# Designing a minibinder for a bacterial DUF1697 protein

The target is a bacterial DUF1697 domain-containing protein.

Target sequence: MIEMPKYAAFLRAINVAGRRITGDELCSHFPALGFHDVAAFRASGNVVFAAESEPLATLTRIEQGLATALGYEVVAFLRTAKEVRAIAEQEVFKPAHVQASAGKLQVALLLSRPKPRVQEDVLALATDDDRLAFGARELYWLPSGGVLESSLDQKAIAKLLGPMTFRTKGTIEPIAKKYFVR

Starting binder: EEILYDILDDMDLEELEKELERFMERRPPSDFFDLIRQLIRRNKDDPERRRLLIEIRRRYMEEFARRRR

In silico complex, binder last:
């Protein structure tokens, strides 16, 4: 009857020495923390798993366990299955704008919901070439072209929002569909 | 810089190749070679991704040399 809760951990700063850890190696550390059904998705530090613990305890175990295993601090952006599905399903931009864009819809995963004034300051940085919108604990960014060409002031955004990590909707949607089926 | 690597690491091989080709077409060669060198080092433990990056660098070096004469 009761299924073990499922999570996605989106990890930042897992390559402090300038070398990216592979998904296979990253996943190899999770079973020792008591997590089950562990899988990596893409190269950007996305790990899905099942755990008996509630979100806060799960997050603490990940950050402490990985810091010990890797020898450096790791920041985890943890989402429950329900939260991942909500991000995957949310349509924050008009479909016409998404279809016209040559870029990929980006999701900045945040640790907490920003205060309304902070949200306003970030949204003021948006242009027709870089649309911005907030979710529960996410900043959605739709560039009109390639992300490397964007003039969006990413340093200003990071200063206003604090710790964050970016993933495309194209990463999050398959995670929800493949691992978090209702 | 950290944001940039988050974004690039999140691309599959096809997406990464397309994005680097757009960068190559629109930015100075020195910017491209600086970026690709960092990406090759960053992906030392991922042979498939590293091989793609090395091949992209090789193609651009040949193209750049050919256009110079």
């Amino acid at each position: 009857m009761i299924e073990m809760p499922k999570y996605a951990a989106f990890l930042r700063a897992i390559n402090v020495a300038g070398r990216r850890i592979t998904g296979d190696e990253l996943c190899s550390h999770f079973p020792a923390l008591g997590f089950h059904d562990v899988a990596a998705f893409r190269a950007s530090g996305n790990v899905v798993f099942a755990a008996e613990s509630e979100p806060l305890a799960t997050l603490t175990r990940i950050e402490q366990g990985l810091a010990t295993a890797l020898g450096y601090e790791v920041v985890a952006f943890l989402r429950t299955a329900k939260e991942v599905r909500a991000i995957a399903e949310q349509e924050v931009f008009k479909p016409a704008h998404v279809q016209a864009s040559a870029g990929k819809l980006q999701v900045a995963l945040l640790l907490s919901r920003p205060k309304p004034r902070v949200q306003e300051d970030v949204l003021a940085l948006a242009t027709d070439d870089d649309r911005l919108a907030f979710g529960a604990r996410e900043l959605y960014w739709l560039p009109s072209g390639g992300v490397l060409e964007s003039s969006l002031d990413q340093k200003a955004i990071a200063k206003l929002l604090g710790p964050m990590t970016f993933r495309t909707k194209g990463t999050i949607e398959p995670i929800a569909k493949k691992y978090f089926v209702r | 810089e950290e944001i940039l690597y988050d974004i690039l690491d999140d691309m599959d091989l096809e997406e990464l190749e397309k994005e680097l080709e757009r960068f190559m077409e629109r930015r100075p060669p020195s910017d491209f070679f600086d970026l690709i060198r960092q990406l090759i080092r960053r992906n030392k433990d991922d042979p498939e991704r590293r091989r793609l990056l090395i091949e992209i660098r090789r193609r651009y070096m040949e193209e750049f040399a050919r256009r110079r004469r």

All structures and outcomes here are model predictions, untested by experiment.

## Variant 1: I3M + D6G + E19K

Problem: In the starting binder, our reference, I3 rests against target Q154, M164 and F166. Binder D6 hydrogen-bonds to target T165 and the F166 backbone, and binder E19 to the backbone of target V147 and L148. Does I3M + D6G + E19K affect binding?

Solution: Yes, predicted binding weakens greatly, and no reliable complex emerges. Losing both acidic hydrogen-bond acceptors may be responsible, but the swaps cannot be judged separately.

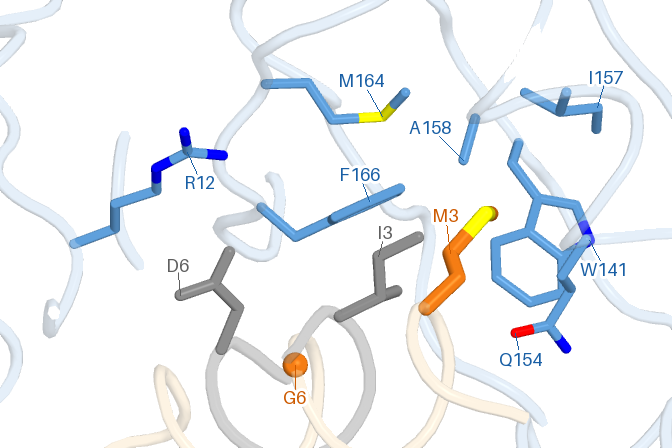
I3M and D6G near target Q154, M164 and F166, with old side chains gray, new ones orange and target residues blue. The close-ups each come from a single predicted structure, whose polar contacts are dashed; a bond that most other predictions lack is treated as absent in the text.

## Variant 2: R22S

Problem: Binder R22, in helix 2, forms a salt bridge with target E149. How would a binder differing only by R22S compare?

Solution: Its predicted affinity is comparable. Serine hydrogen-bonds to E149 instead, suggesting that the charge is dispensable.

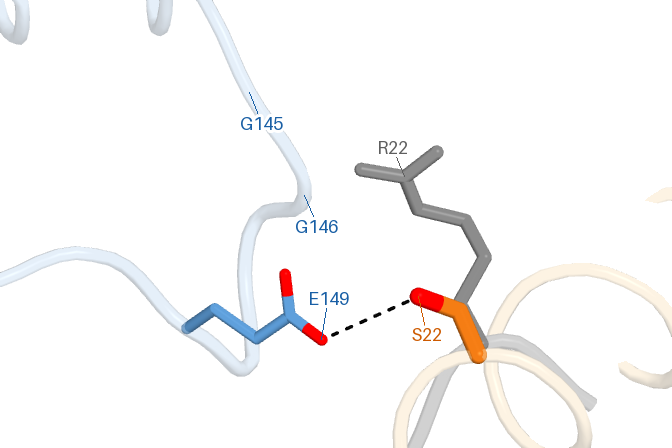
R22S beside target G146 and E149.

## Variant 3: D9I + D12W + E15D

Problem: Binder D9 touches target R20 and S44, while binder D12 and E15 pair with target R42. If only improvements are worth making, does D9I + D12W + E15D qualify?

Solution: No, predicted binding falls sharply, with no dependable docking. Two hydrophobic replacements for acids may suit this arginine-rich patch poorly.

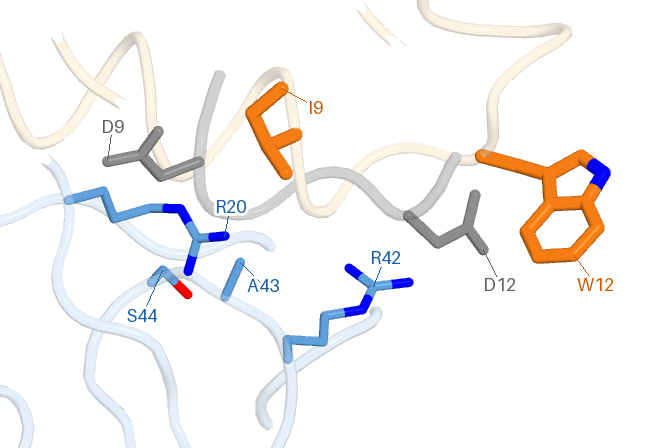
D9I and D12W laid onto the reference pose, near target R20, R42 and S44.

## Variant 4: E2A + Q38K + R42H

Problem: Binder E2 grazes target R12. In binder helix 3, Q38 has no steady partner and R42 lies against target R20, sharing a backbone hydrogen bond. Does E2A + Q38K + R42H change binding?

Solution: Not really, the prediction is neutral. Histidine keeps both R20 contacts, and the other two positions remain peripheral.

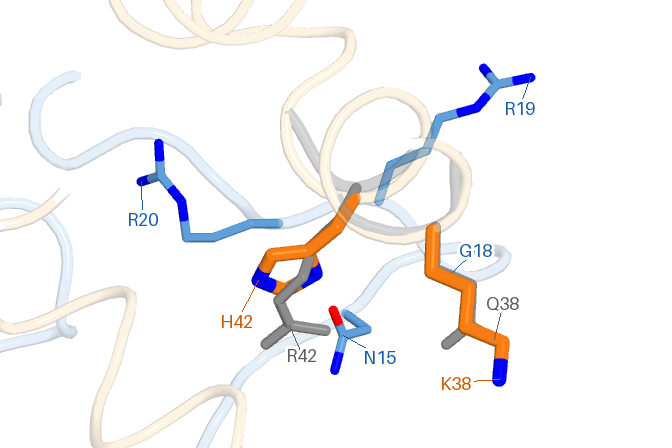
R42H and Q38K near target R19 and R20.

## Variant 5: D6E + L35F + D46G

Problem: Binder D6 bonds to target T165 and F166, binder L35 brushes target L148, and binder D46 pairs with target R20. Imagine D6E + L35F + D46G: where does affinity land?

Solution: Far below the reference, according to the model, which cannot place the binder confidently. The longer acid, bulkier ring and lost salt bridge are all suspects.

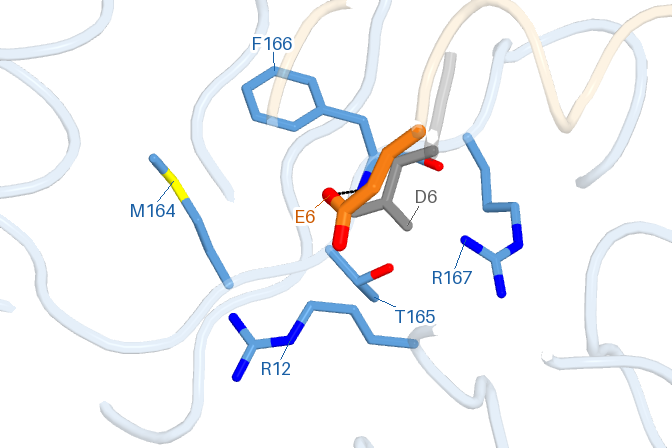
D6E near target R12, T165 and F166.

## Variant 6: R49V

Problem: Binder R49, in helix 4, sits near the like-charged target R20. Does R49V earn a place as an improvement?

Solution: It does not; predicted binding drops. Valine makes no steady target contact, and binder D6 gains a salt bridge to target R12. These contacts do not explain the decline.

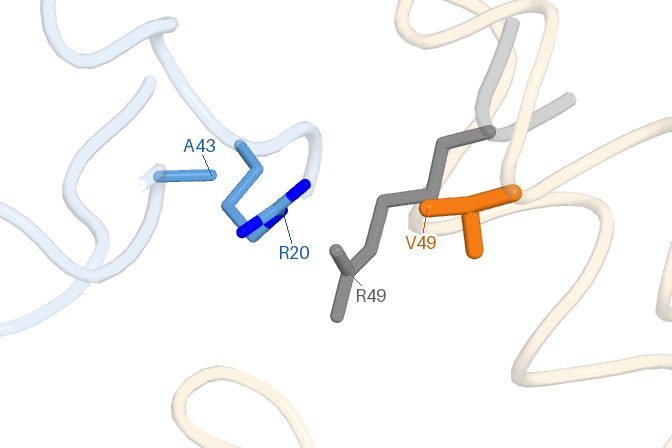
R49V near target R20 and A43.

## Variant 7: E2A + R41A + K44R

Problem: Binder E2 and R41 only skim target R12 and G18, respectively, while the binder's loop residue K44 leans on target R19. Does E2A + R41A + K44R matter?

Solution: Hardly, in the prediction. The new arginine still leans on R19 despite their like charges, and both alanines stay marginal.

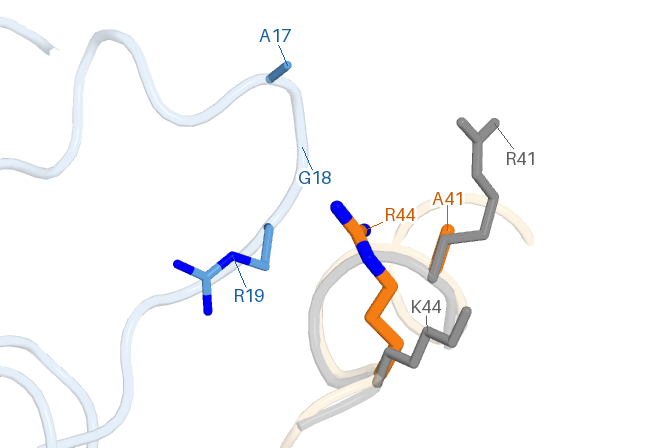
K44R and R41A near target G18 and R19.

## Variant 8: R26H + R42H + K44E

Problem: Binder R26 pairs with target E149, and binder R42 and K44 lie against target R20 and R19, respectively. How would R26H + R42H + K44E compare with the reference?

Solution: Computed affinity is roughly unchanged. Binder H26 hydrogen-bonds to E149, H42 still touches R20, and E44 has no steady partner. These positions appear tolerant.

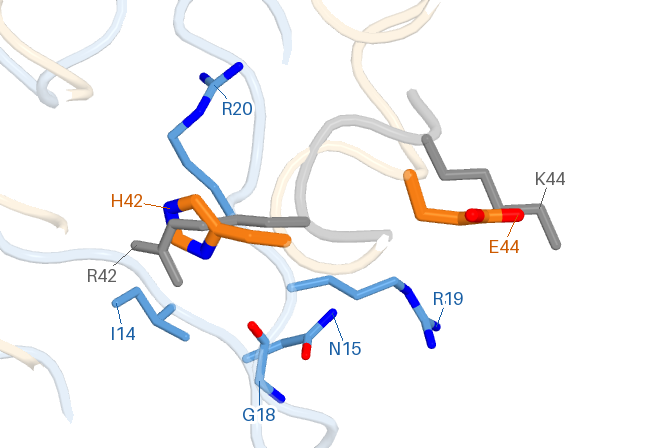
R42H and K44E near target R19 and R20.

## Variant 9: I7L + E15D + R22E

Problem: Binder I7, in helix 1, nestles against target W141, V147 and F166. Binder E15 and R22 pair with target R42 and E149, respectively. Is I7L + E15D + R22E worth paying for?

Solution: No, predicted binding is flat. Leucine keeps all three hydrophobic partners, which probably explains its fit. Binder D15 pairs with target K104, while E22 gives up the E149 bridge.

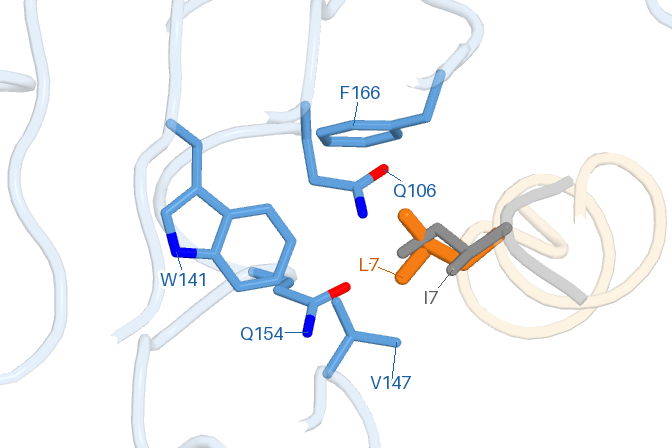
I7L against target W141, V147 and F166.

## Variant 10: D6H

Problem: Binder D6, in helix 1, hydrogen-bonds to target T165 and the F166 backbone. Does D6H alone alter binding?

Solution: Yes, it is predicted to weaken it. Histidine trades those bonds for one to target R12, and binder D10 loses hydrogen bonds to target R42 and S44 while gaining one to T165. The short aspartate seems better shaped for this strand.

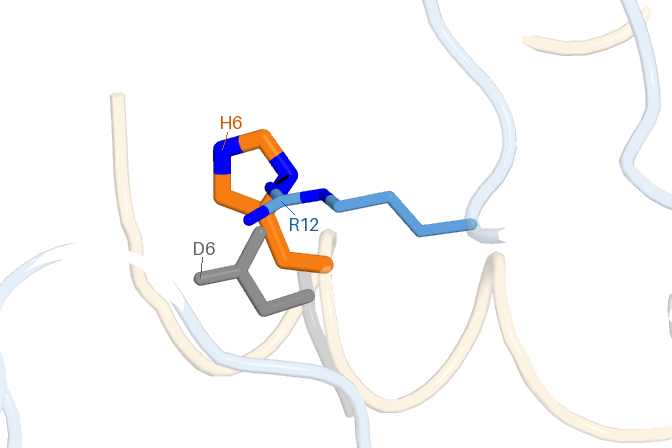
D6H near target R12, with the old binder laid onto the new pose.

## Variant 11: D10L

Problem: Binder D10, at the end of helix 1, hydrogen-bonds to target S44, T168 and T171 and forms a salt bridge with target R42. What affinity would D10L have?

Solution: A much lower one is predicted, with no convincing bound arrangement. Leucine's side chain cannot hydrogen-bond, so it probably leaves this polar pocket unsatisfied.

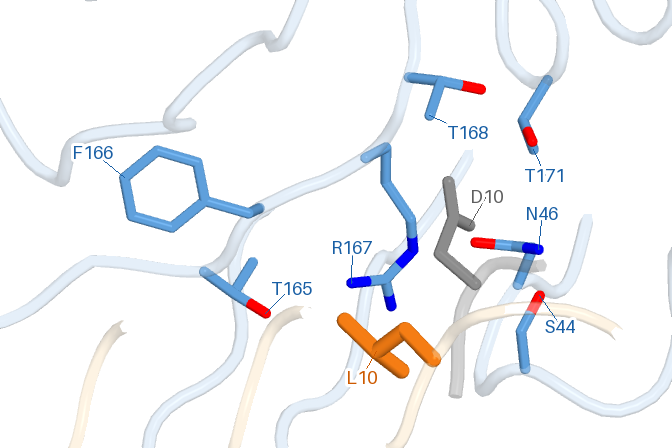
D10L among target S44, R167, T168 and T171.

## Variant 12: D6M + R41S + D45Q

Problem: Binder D6 bonds to target T165 and F166, binder R41 grazes target G18, and binder D45 touches target R19. Does D6M + R41S + D45Q make the cut?

Solution: No, modelled binding goes down. Methionine touches target R12, T165 and F166 without hydrogen bonds, and binder D12 and E15 lose their bridges to target R42. Position 6 is a plausible cause, given D6H, but is not isolated here.

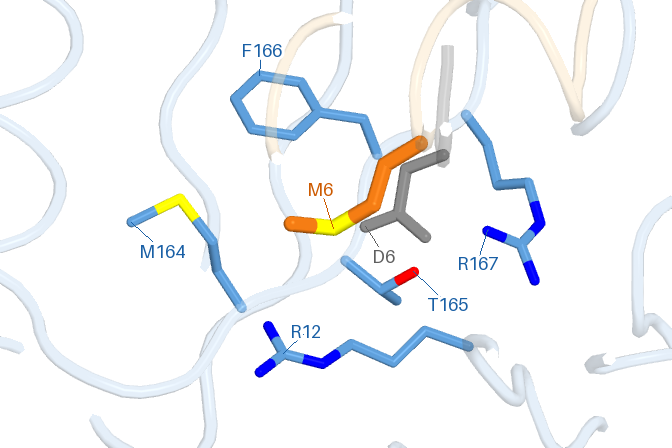
D6M against target R12, T165 and F166.

## Variant 13: D12T

Problem: Binder D12, in the loop after helix 1, forms a salt bridge with target R42. Does D12T do anything?

Solution: Yes, it strengthens predicted binding and becomes the reference. Threonine only brushes target R42, and binder L4 loses contact with target L148, so the contacts do not explain the gain. Threonine may suit the loop's shape.

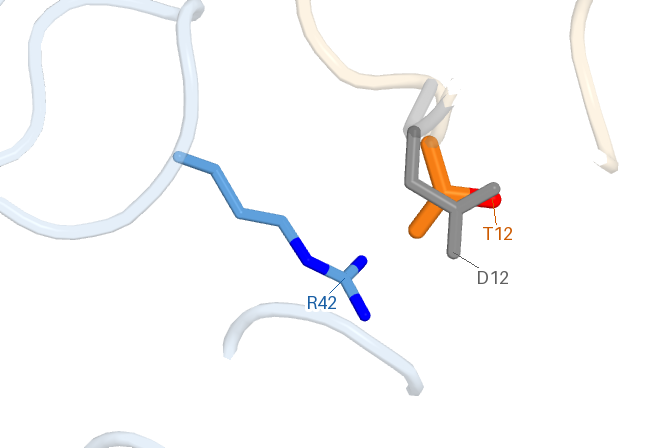
D12T beside target R42.

## Variant 14: M11Y + R42H + N43Y

Problem: The binder's loop residue M11 grazes target V147, while binder R42 and N43 hydrogen-bond to target R20. How would adding M11Y + R42H + N43Y affect affinity?

Solution: Predicted affinity rises, and all three swaps join the reference. Binder Y11 lies against target K104 and T168 and hydrogen-bonds to Q106. Binder H42 bonds to target R20, D9 gains a salt bridge there, and Y43 has no steady partner. The ring and hydroxyl of Y11 offer a likely explanation, though it is never tried alone.

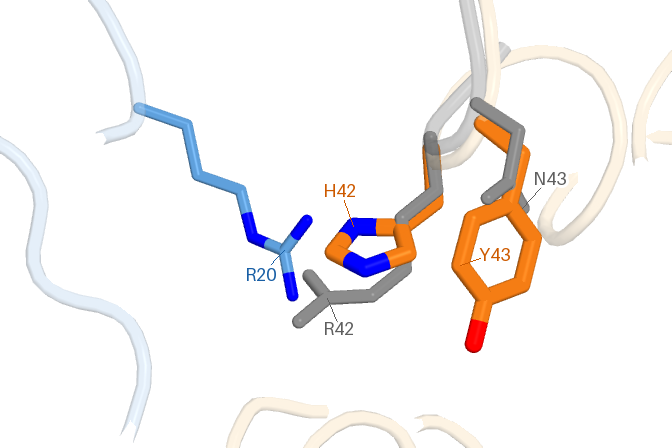
R42H and N43Y near target R20, with the old binder laid onto the new pose.

## Variant 15: D45G

Problem: In the current reference, the binder's loop residue D45 has no lasting target contact. Does D45G count as an improvement?

Solution: No, computed binding stays level. Glycine makes no steady contact either, so there is probably little at stake.

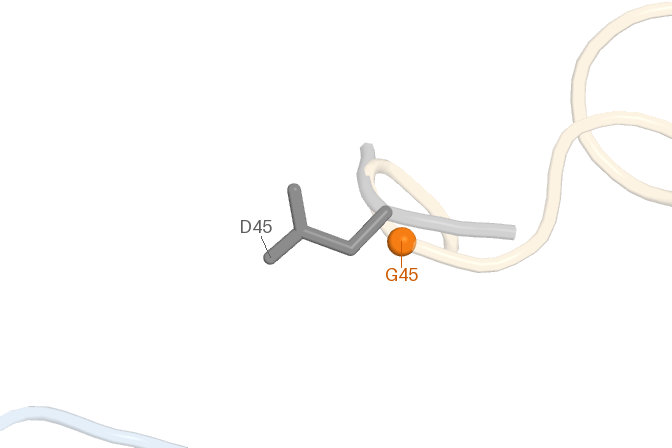
D45G, with no target residue close enough to draw.

## Variant 16: R26K

Problem: Binder R26, in helix 2, now only skims target E149. Does R26K shift binding?

Solution: Not appreciably, by prediction. Lysine preserves both the charge and the glancing contact.

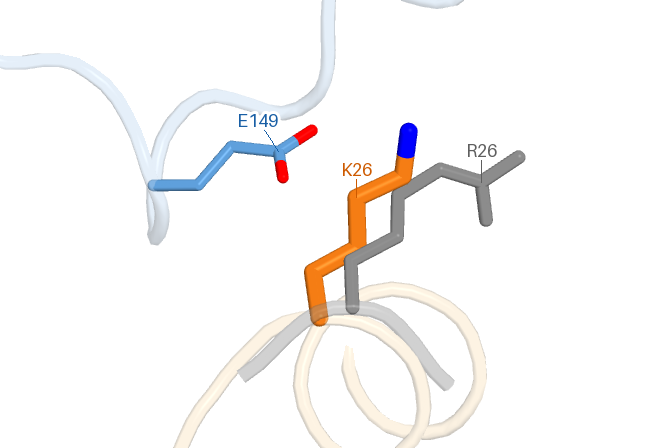
R26K near target E149.

## What this target wants

The best design is variant 14, carrying M11Y + D12T + R42H + N43Y. Its modelled interface is confident, and it is predicted to bind far better than the start.

Final binder: EEILYDILDDYTLEELEKELERFMERRPPSDFFDLIRQLIRHYKDDPERRRLLIEIRRRYMEEFARRRR

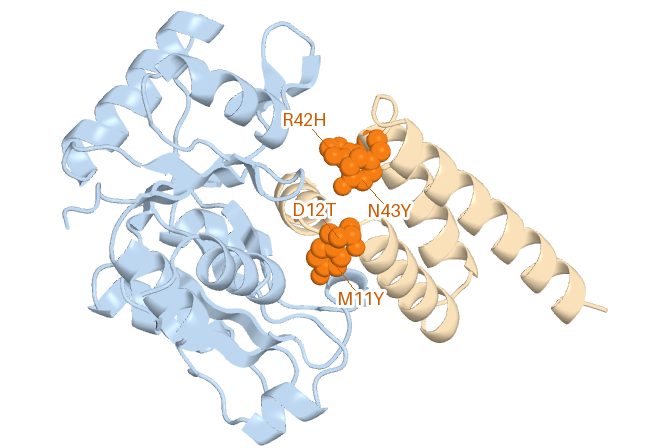
The final complex, with the target pale blue, the binder pale orange and changed side chains as orange spheres.

The predictions favor two aspartates on binder helix 1: D10 for target S44, T168 and T171, and D6 for target T165 and the F166 backbone. Avoid replacing them, since every variant that does so fares worse, including the single swaps D10L and D6H.

They also favor hydrophobic cover alongside. Binder I3 and I7 meet target F166, with leucine apparently acceptable at 7, while binder L4, L20, F23 and L35 surround target L148. Binder D9, E15 and E19 supply acids for target R20, K104 and the V147 backbone, respectively, although none is tested alone.

In the binder's first loop, the models prefer threonine to aspartate at 12, and tyrosine at 11 in company with H42 and Y43. Binder positions 22, 26, 44 and 45 look forgiving. Be wary of judging by charge alone: removing an apparent repulsion with R49V lowers predicted binding, while giving up a salt bridge with D12T raises it.